Antibody variants against a bacterial ribosomal protein eL8/eL30/eS12/Gadd45 domain-containing protein

Target sequence: MSREQLRLLGLARRAGAVVVGTEAVRRSLRRGELGVVVLAGDCSRRVEEKVGRLARYRGVPTIVGPEAAELGRILGKGPVGSAGVKRGELARGILQSRSLDFSSTSVEER

Starting antibody Fv, numbered sequentially along each chain: VH: QITLKESGPTLVKPTQTLTLTCTFSGFVMFLPSILISWIRQPPGKALEWLALINGADKKFNNPSLKSRLTVTKDTSKNQVVLTMTNMDPVDTATYYCARLENNGGFGYWGQGTLVTVSS VL: DIQMTQSPSSLSTSVGDRVTITCRASQGIINFLAWYQQKPGKAPKLLIYEASYLQSGVASRFSGSGSGTDFTFTISSLQPEDVATYFCQQAAEYTVTFGQGTKLEIK

A model of the two together, with the target as the first chain:
Amino acid sequence: MSREQLRLLGLARRAGAVVVGTEAVRRSLRRGELGVVVLAGDCSRRVEEKVGRLARYRGVPTIVGPEAAELGRILGKGPVGSAGVKRGELARGILQSRSLDFSSTSVEER
Amino acid sequence: QITLKESGPTLVKPTQTLTLTCTFSGFVMFLPSILISWIRQPPGKALEWLALINGADKKFNNPSLKSRLTVTKDTSKNQVVLTMTNMDPVDTATYYCARLENNGGFGYWGQGTLVTVSS
Amino acid sequence: DIQMTQSPSSLSTSVGDRVTITCRASQGIINFLAWYQQKPGKAPKLLIYEASYLQSGVASRFSGSGSGTDFTFTISSLQPEDVATYFCQQAAEYTVTFGQGTKLEIK
């Protein structure tokens, strides 16, 4: 995640719009409540399988954040492997923030 | 703990094909936002970007070397492989694999492997 | 191709001095600009990303500024352990380009 995306994530946390932890994120995904999922940069294969695959199945975008320790610090928690931002302005803002060109799946290889 | 390590031959003859393997741990490579790159550095010279592959299997090559480079991944083995054809003595360099963070910086580097191309 | 031009190519200064290194891109890259430290025999270490943000675990004496084409890297008070080569790097337009480096020494 870029610095602006991390700033918006912090705002979303203060606004009560963040869900933290694998089981809570999965529950919110099944309920259609999330606009974006954040996975820690060092998340385990199990977390990716449990959260990342479910997010793709539900059509919810997934982005990679910092390592679990730093993601937790931003969210006011211990280490966090996955988090979700509720649908709304802040989730859209995170998705619309400038991203690195190489992360796209829609652009032809040069 | 995120780590990357290069492996492969350290001596290659001119015209031969170089194959290098990057083995990583501490993360999984399933998402398009996971970016692994090959970068080389000739002795005493600047770093040169070679190629990059993302977790969605999209590939990006340095245009000046595109015809010589192939990058592939094996997600189940946590490996990214570089193949570079028609090696020449000017290709003598330390070869690195590195993870490009979505902030545009390479946050994690392997230790590098020196590849010498000579007869 | 985006060219990255660093200045100066080498610099010798005293402990405690302020060090300034510049990097210029041949076209606008907004702020996907990073700065690295590299010591002999070692891989580069990321210091600054997005032109001005300090990488986790990096000393606060390192800083960066700029946008578009003109970027500056600063060491506020040079320390003996800062002897290294410093590089800028861009990641725009589906390419990565490194600057040629600045060799920093203490006199």

Nothing here is measured in a lab: the structures are predicted, and each effect is judged by how a model scores the interface.

1. Q: What happens when the starting design takes VH Phe60Leu and VL Tyr53Ala? A: The mutant ranks worse. In the starting design, VH Phe60 in CDR-H2 lies against target Phe102, and VL Tyr53 in CDR-L2 lies against target Arg3. Both edits replace an aromatic ring with something smaller, which probably costs contact surface. The model cannot place the mutant confidently, however, and neither edit can be blamed alone. Both are dropped.

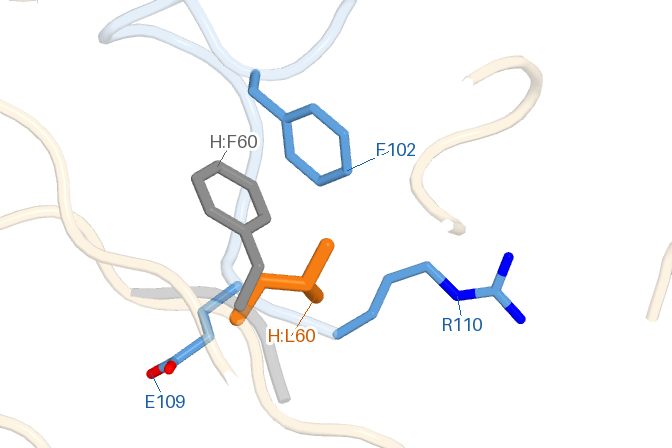
VH Phe60Leu, laid onto the earlier design's pose near target Phe102, Glu109 and Arg110, with the old side chain gray, the new one orange and target residues blue. Throughout, dashed lines are the polar contacts of just the one model drawn; the text follows the consensus of the predictions, so the two can differ.

2. Q: How does VH Phe30Thr, in CDR-H1, affect the starting design? A: It is computed to be unfavorable. The original ring rests on Glu48, in a target helix, while the mutant yields no reliable pose. Threonine is short and branches close to the backbone, so it may be unable to cover the same surface. The starting design stays.

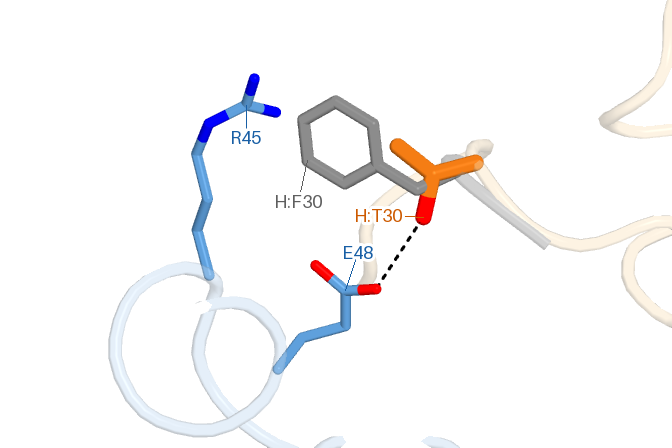
VH Phe30Thr beside target Arg45 and Glu48.

3. Q: What is the effect of VH Asn102Gly together with VL Glu93Gly? A: This mutant is more likely to bind, by the model. VH Asn102 in CDR-H3 had a hydrogen bond to target Ser103, and the backbone of VL Glu93 in CDR-L3 bonded to target Asp101 and Arg110. Now VH Gly102 only grazes target Met1, Ser2 and Leu100, and VL Gly93 only grazes target Asp101 and Phe102. Elsewhere, VH Ser33 gains a hydrogen bond to the backbone of target Val64. Glycine may let the loops settle more comfortably, and removing a negative charge near target Asp101 may help, but the contributions cannot be separated. Both edits are carried forward.

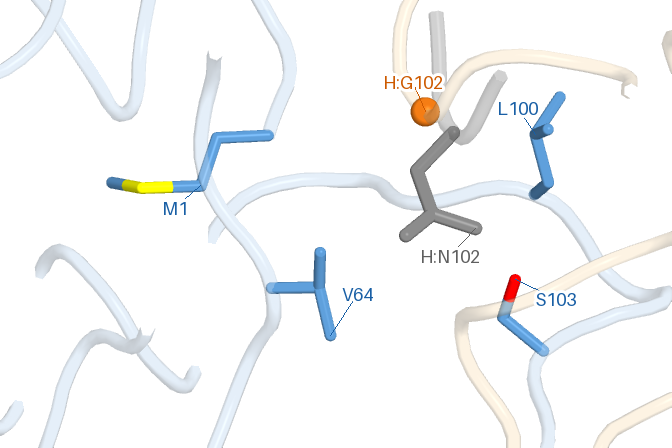
VH Asn102Gly among target Met1, Val64, Leu100 and Ser103.

4. Q: How does the best design so far respond to VH Arg99Leu and VL Gly93Phe? A: It ranks far worse with them, and neither is kept. VH Arg99 in CDR-H3 donates a hydrogen bond to the backbone of target Gly41, which a leucine side chain cannot do. The VL edit puts a large ring where glycine lightly touched target Asp101 and Phe102. Either the missing bond or crowding could be responsible, and there is no dependable structure of the mutant to decide between them.

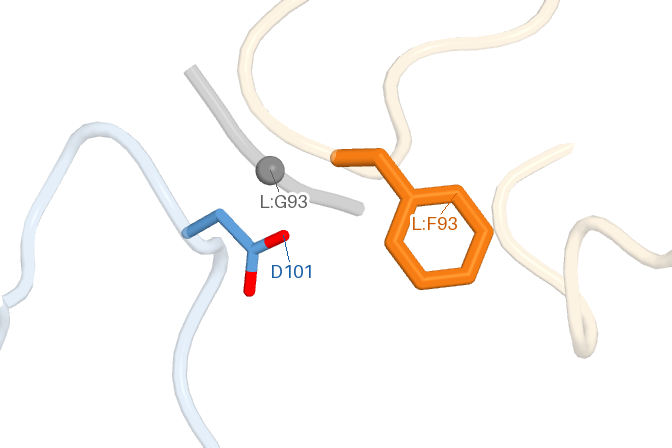
VL Gly93Phe next to target Asp101.

5. Q: What does VH Phe30Thr do now that the two glycines are in place? A: The mutant is predicted to bind far more weakly than the best design so far. Here VH Phe30 covers both Arg45 and Glu48 of the target helix, and with threonine the model again finds no convincing arrangement. Since this single edit loses in two backgrounds, the ring's contact with those long side chains appears to matter. Phenylalanine stays.

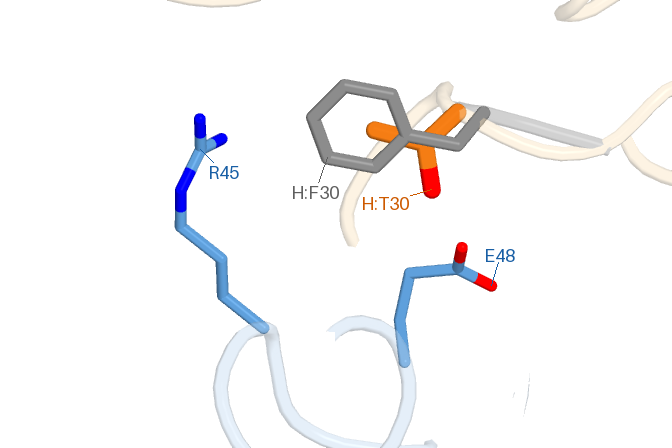
VH Phe30Thr, laid onto the earlier design's pose, with target Arg45 and Glu48.

6. Q: What follows from pairing VH Gly102Leu with VL Tyr94Phe? A: The pair is far inferior by the score and is discarded. VH Gly102 sits just within reach of target Met1, Ser2 and Leu100, where leucine may not fit. VL Tyr94 in CDR-L3 contacts target Asp101, and phenylalanine lacks the hydroxyl that suits such polar surroundings. Both explanations are tentative, because the edits come together and the mutant's pose is uncertain.

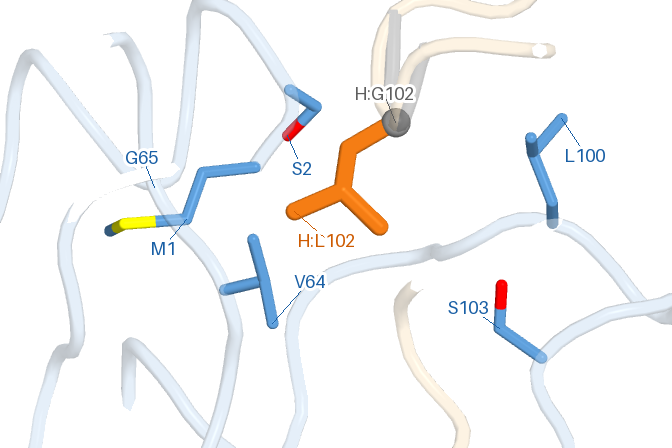
VH Gly102Leu, laid onto the earlier design's pose, near target Met1, Ser2, Val64, Leu100 and Ser103.

7. Q: How does VL Phe32Val, in CDR-L1, fare? A: Tighter binding is predicted. Phenylalanine lay against target Arg98 and Leu100, whereas valine only brushes target Leu100. The backbone of VL Ala92 gains a hydrogen bond to target Arg98, while VL Glu50 loses its packing against target Arg3. One reading is that removing the ring frees target Arg98 to reach a polar partner, a better match for its charged tip. The edit joins the best design so far.

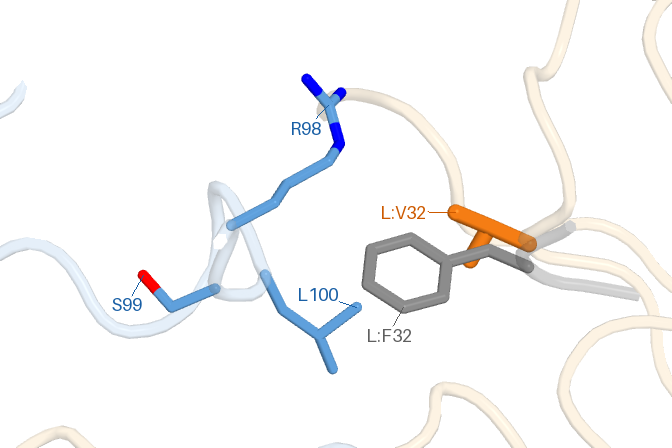
VL Phe32Val alongside target Arg98, Ser99 and Leu100.

8. Q: What does the model make of VH Leu35Trp, in CDR-H1? A: It finds the mutant far less likely to bind. VH Leu35 is one of several hydrophobic residues gathered around target Phe102. Tryptophan is also hydrophobic but much larger, and it probably takes space that the target's ring needs. No trustworthy pose is available to confirm a clash. Leucine is retained.

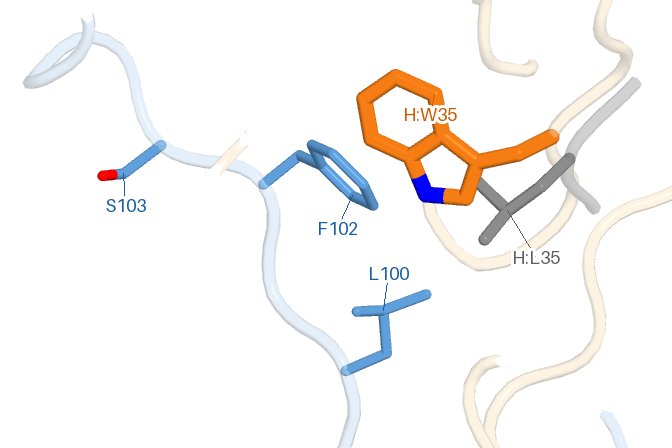
VH Leu35Trp with target Leu100, Phe102 and Ser103.

9. Q: What is the result of combining VH Phe30Leu and VH Leu35Thr? A: The mutant ranks worse, so both edits are left behind. VH Leu30 still meets target Glu48 but loses the ring's contact with target Arg45. VH Thr35 trades packing against target Phe102 for a hydrogen bond to the backbone of target Asp101. Nearby, VH Leu100 gains contact with target Asp101, while target Leu100 gains a backbone hydrogen bond with VH Gly102 and packing from VL Val32. Against this, VH Trp49 and VH Asn54 lose their hold on target Phe102, and VH Pro32 leaves target Thr105. The new contacts seem not to repay a looser grip on target Phe102 and the helix, though each edit's share is unknown.

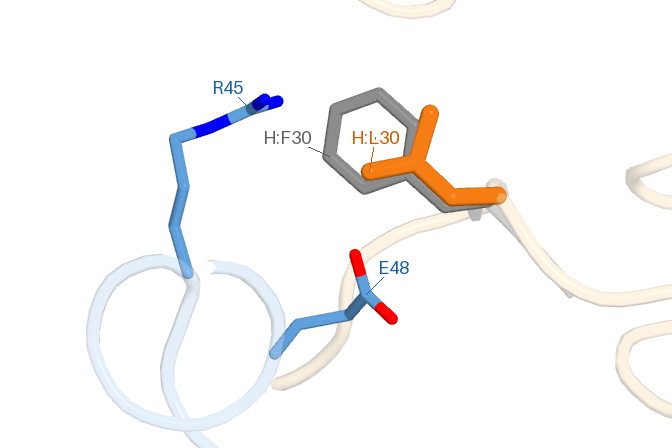
VH Phe30Leu beside target Arg45 and Glu48.

10. Q: How do VH Ser33Asn and VH Asn54Glu perform together? A: They are computed to be strongly unfavorable and are not kept. VH Ser33 in CDR-H1 sits against target Val64, and VH Asn54 in CDR-H2 hydrogen-bonds to the backbone of target Phe102. Asparagine may be too bulky for the first site, while glutamate at the second is longer, charged and lacks the amide's hydrogen-bond donor. The model settles on no clear complex, and either edit could account for the loss.

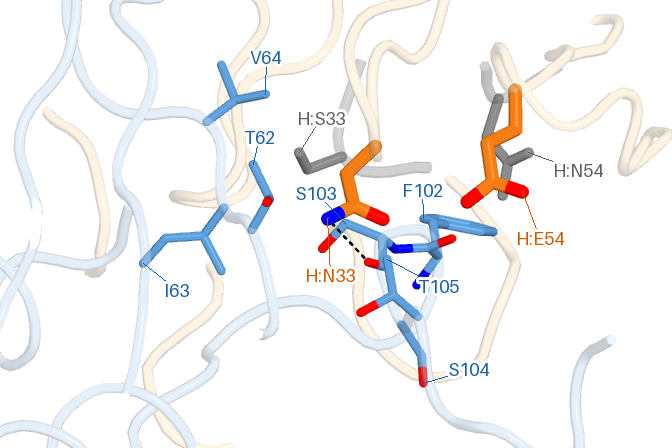
VH Ser33Asn and VH Asn54Glu near target Thr62 to Val64 and Phe102 to Thr105.

11. Q: What does VL Tyr53Gln do? A: It makes the design inferior by the score. Glutamine keeps the contact that tyrosine had with target Arg3 and adds a hydrogen bond to it, but the bond from the VL Ala92 backbone to target Arg98 disappears. A flat aromatic ring may suit this arginine better than a flexible amide does, or the loss elsewhere may offset the gain. Tyrosine stays.

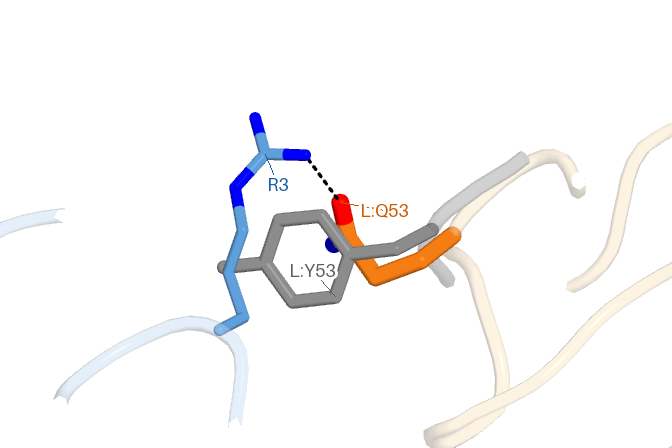
VL Tyr53Gln next to target Arg3.

12. Q: How does VH Ile34Lys, in CDR-H1, compare with the best design so far? A: Much weaker binding is predicted, and the edit is dropped. Both side chains lie against target Val64, and VL Tyr94 even gains a contact with target Glu109, so the contacts do not explain the result. A plausible cause is the cost of pulling a charged lysine out of water and setting it against a hydrophobic valine.

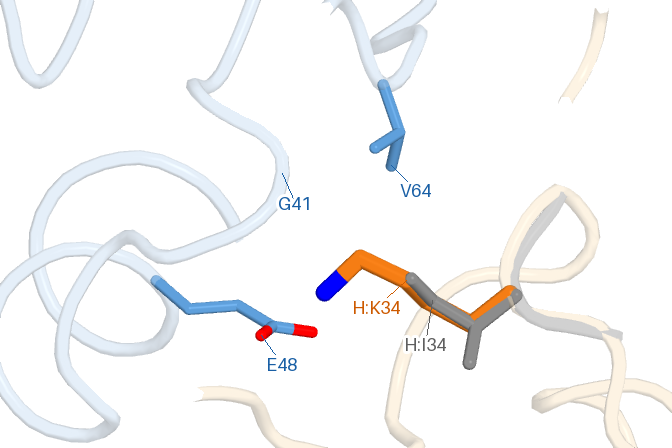
VH Ile34Lys among target Gly41, Glu48 and Val64.

13. Q: What is the outcome of VH Leu52Gln, in CDR-H2? A: By the model, binding becomes far less likely. VH Leu52 is part of the nonpolar lining around target Phe102, and the mutant cannot be positioned with confidence. Glutamine is of broadly similar size, which suggests that its polarity is the problem. Leucine remains.

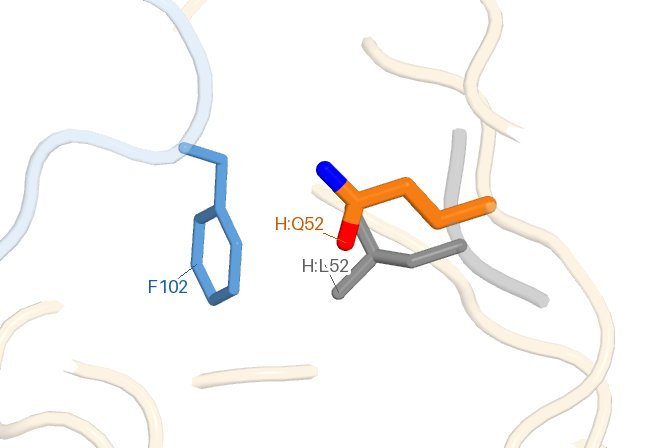
VH Leu52Gln beside target Phe102.

14. Q: What happens with VH Ser33Gly? A: The mutant ranks far better and becomes the best design so far. Serine pressed against target Val64, whereas glycine only skims target Val64 and Ser103. Nearby, VH Leu31 gains a hydrophobic contact with Leu39, in a target strand. Losing the side chain, or gaining backbone freedom, may let CDR-H1 fit the strands more closely. This agrees with the loss seen with the larger asparagine in mutant 10, although that mutant carries a second edit.

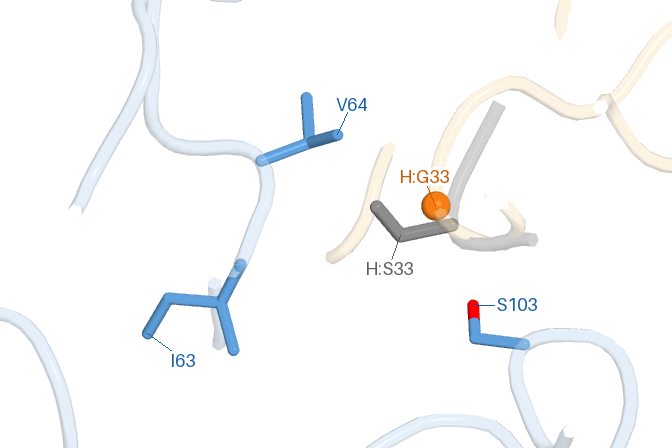
VH Ser33Gly with target Ile63, Val64 and Ser103.

15. Q: How does the design respond to VH Phe27Tyr, in CDR-H1? A: The edit is computed to be unfavorable. Phenylalanine has glancing contact with target Gly41, Asp42 and Cys43, and tyrosine keeps only the last of these. VH Phe30 exchanges target Arg45 for target Arg56, and VH Leu31 loses target Leu39. The added hydroxyl seems to shift the loop, disturbing its neighbours' contacts. Phenylalanine is kept.

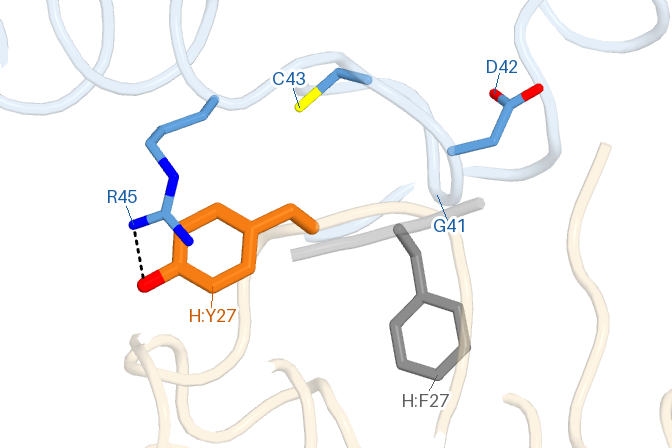
VH Phe27Tyr near target Gly41, Asp42, Cys43 and Arg45.

16. Q: What is the effect of VH Arg99Ser? A: By the score, the mutant is far inferior. Serine is probably too short to replace the arginine's hydrogen bond to the backbone of target Gly41, and no credible pose emerges. Unlike mutant 4, this one isolates the position, showing that replacing the arginine can cause a large predicted loss by itself. Arginine stays.

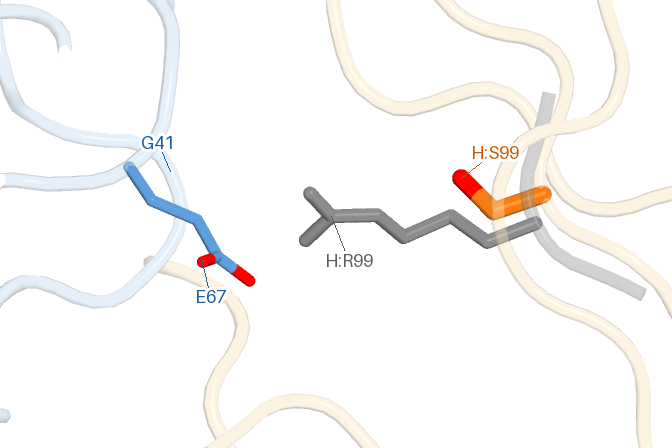
VH Arg99Ser with target Gly41 and Glu67.

17. Q: What does VL Gly93Lys do to the best design so far? A: The ranking is about the same, and the edit is not adopted. Glycine lightly touched target Asp101 and Phe102, while lysine hydrogen-bonds to target Asp101 through its backbone, with no evident net benefit. The position can apparently hold a long side chain, which hints that the loss in mutant 4 owes more to VH Arg99Leu, although VL Gly93Phe is never tested alone.

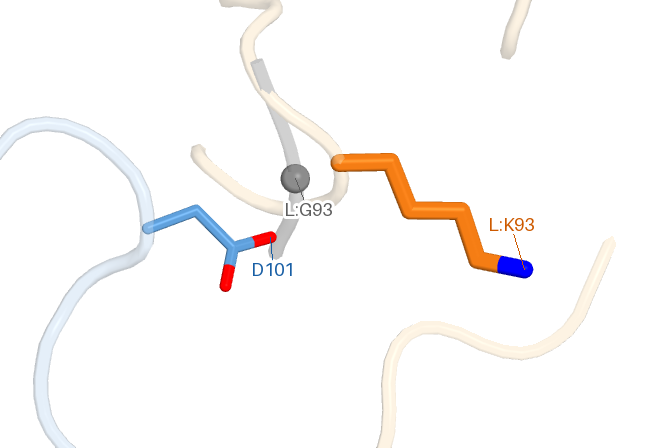
VL Gly93Lys next to target Asp101.

The best design overall is mutant 14, which carries VH Ser33Gly, VH Asn102Gly, VL Phe32Val and VL Glu93Gly. It ranks far better than the starting design, and its interface is predicted with confidence.

Its sequence: VH: QITLKESGPTLVKPTQTLTLTCTFSGFVMFLPGILISWIRQPPGKALEWLALINGADKKFNNPSLKSRLTVTKDTSKNQVVLTMTNMDPVDTATYYCARLEGNGGFGYWGQGTLVTVSS VL: DIQMTQSPSSLSTSVGDRVTITCRASQGIINVLAWYQQKPGKAPKLLIYEASYLQSGVASRFSGSGSGTDFTFTISSLQPEDVATYFCQQAAGYTVTFGQGTKLEIK

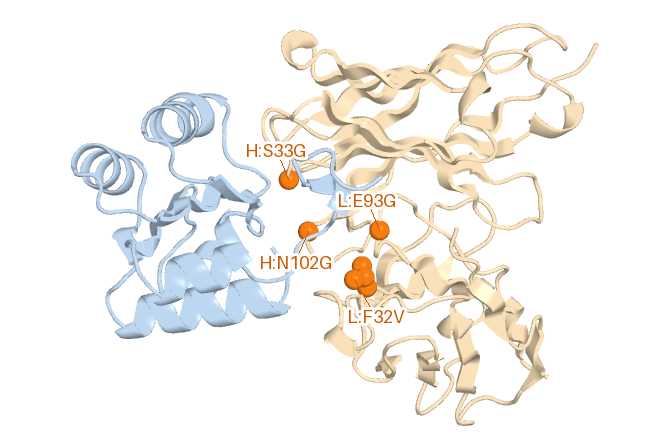
The whole final complex, with the target pale blue, the binder pale orange and the side chains that differ from the start as orange spheres.

The predictions favor a binder that surrounds target Phe102 with a close-fitting hydrophobic pocket. VH Leu35, Trp49, Leu52, Phe60 and Leu100 form it together with VL Val96, while VH Asn54 bonds to the backbone of the enclosed residue. Leucine is preferred to the bulkier tryptophan at VH 35 and to the polar glutamine at VH 52.

Along the target's strands, the model favors nonpolar side chains, with VH Leu31 on target Leu39, Thr62 and Val64, and VH Ile34 on target Val64. It prefers an aromatic ring at VH 30 across target Arg45 and Glu48, and arginine at VH 99 to reach the backbone of target Gly41. Tyrosine is the preferred partner at VL 53 for target Arg3.

Beside these contacts, the predictions favor small residues: glycine at VH 33 most clearly, valine at VL 32, and the glycines introduced together at VH 102 and VL 93, though the latter position also accepts lysine. They disfavor lysine at VH 34, an added hydroxyl at VH 27, and shorter side chains at VH 30 or VH 99. Nor do they reward an extra hydrogen bond for its own sake, especially when it comes at the expense of an aromatic or hydrophobic contact.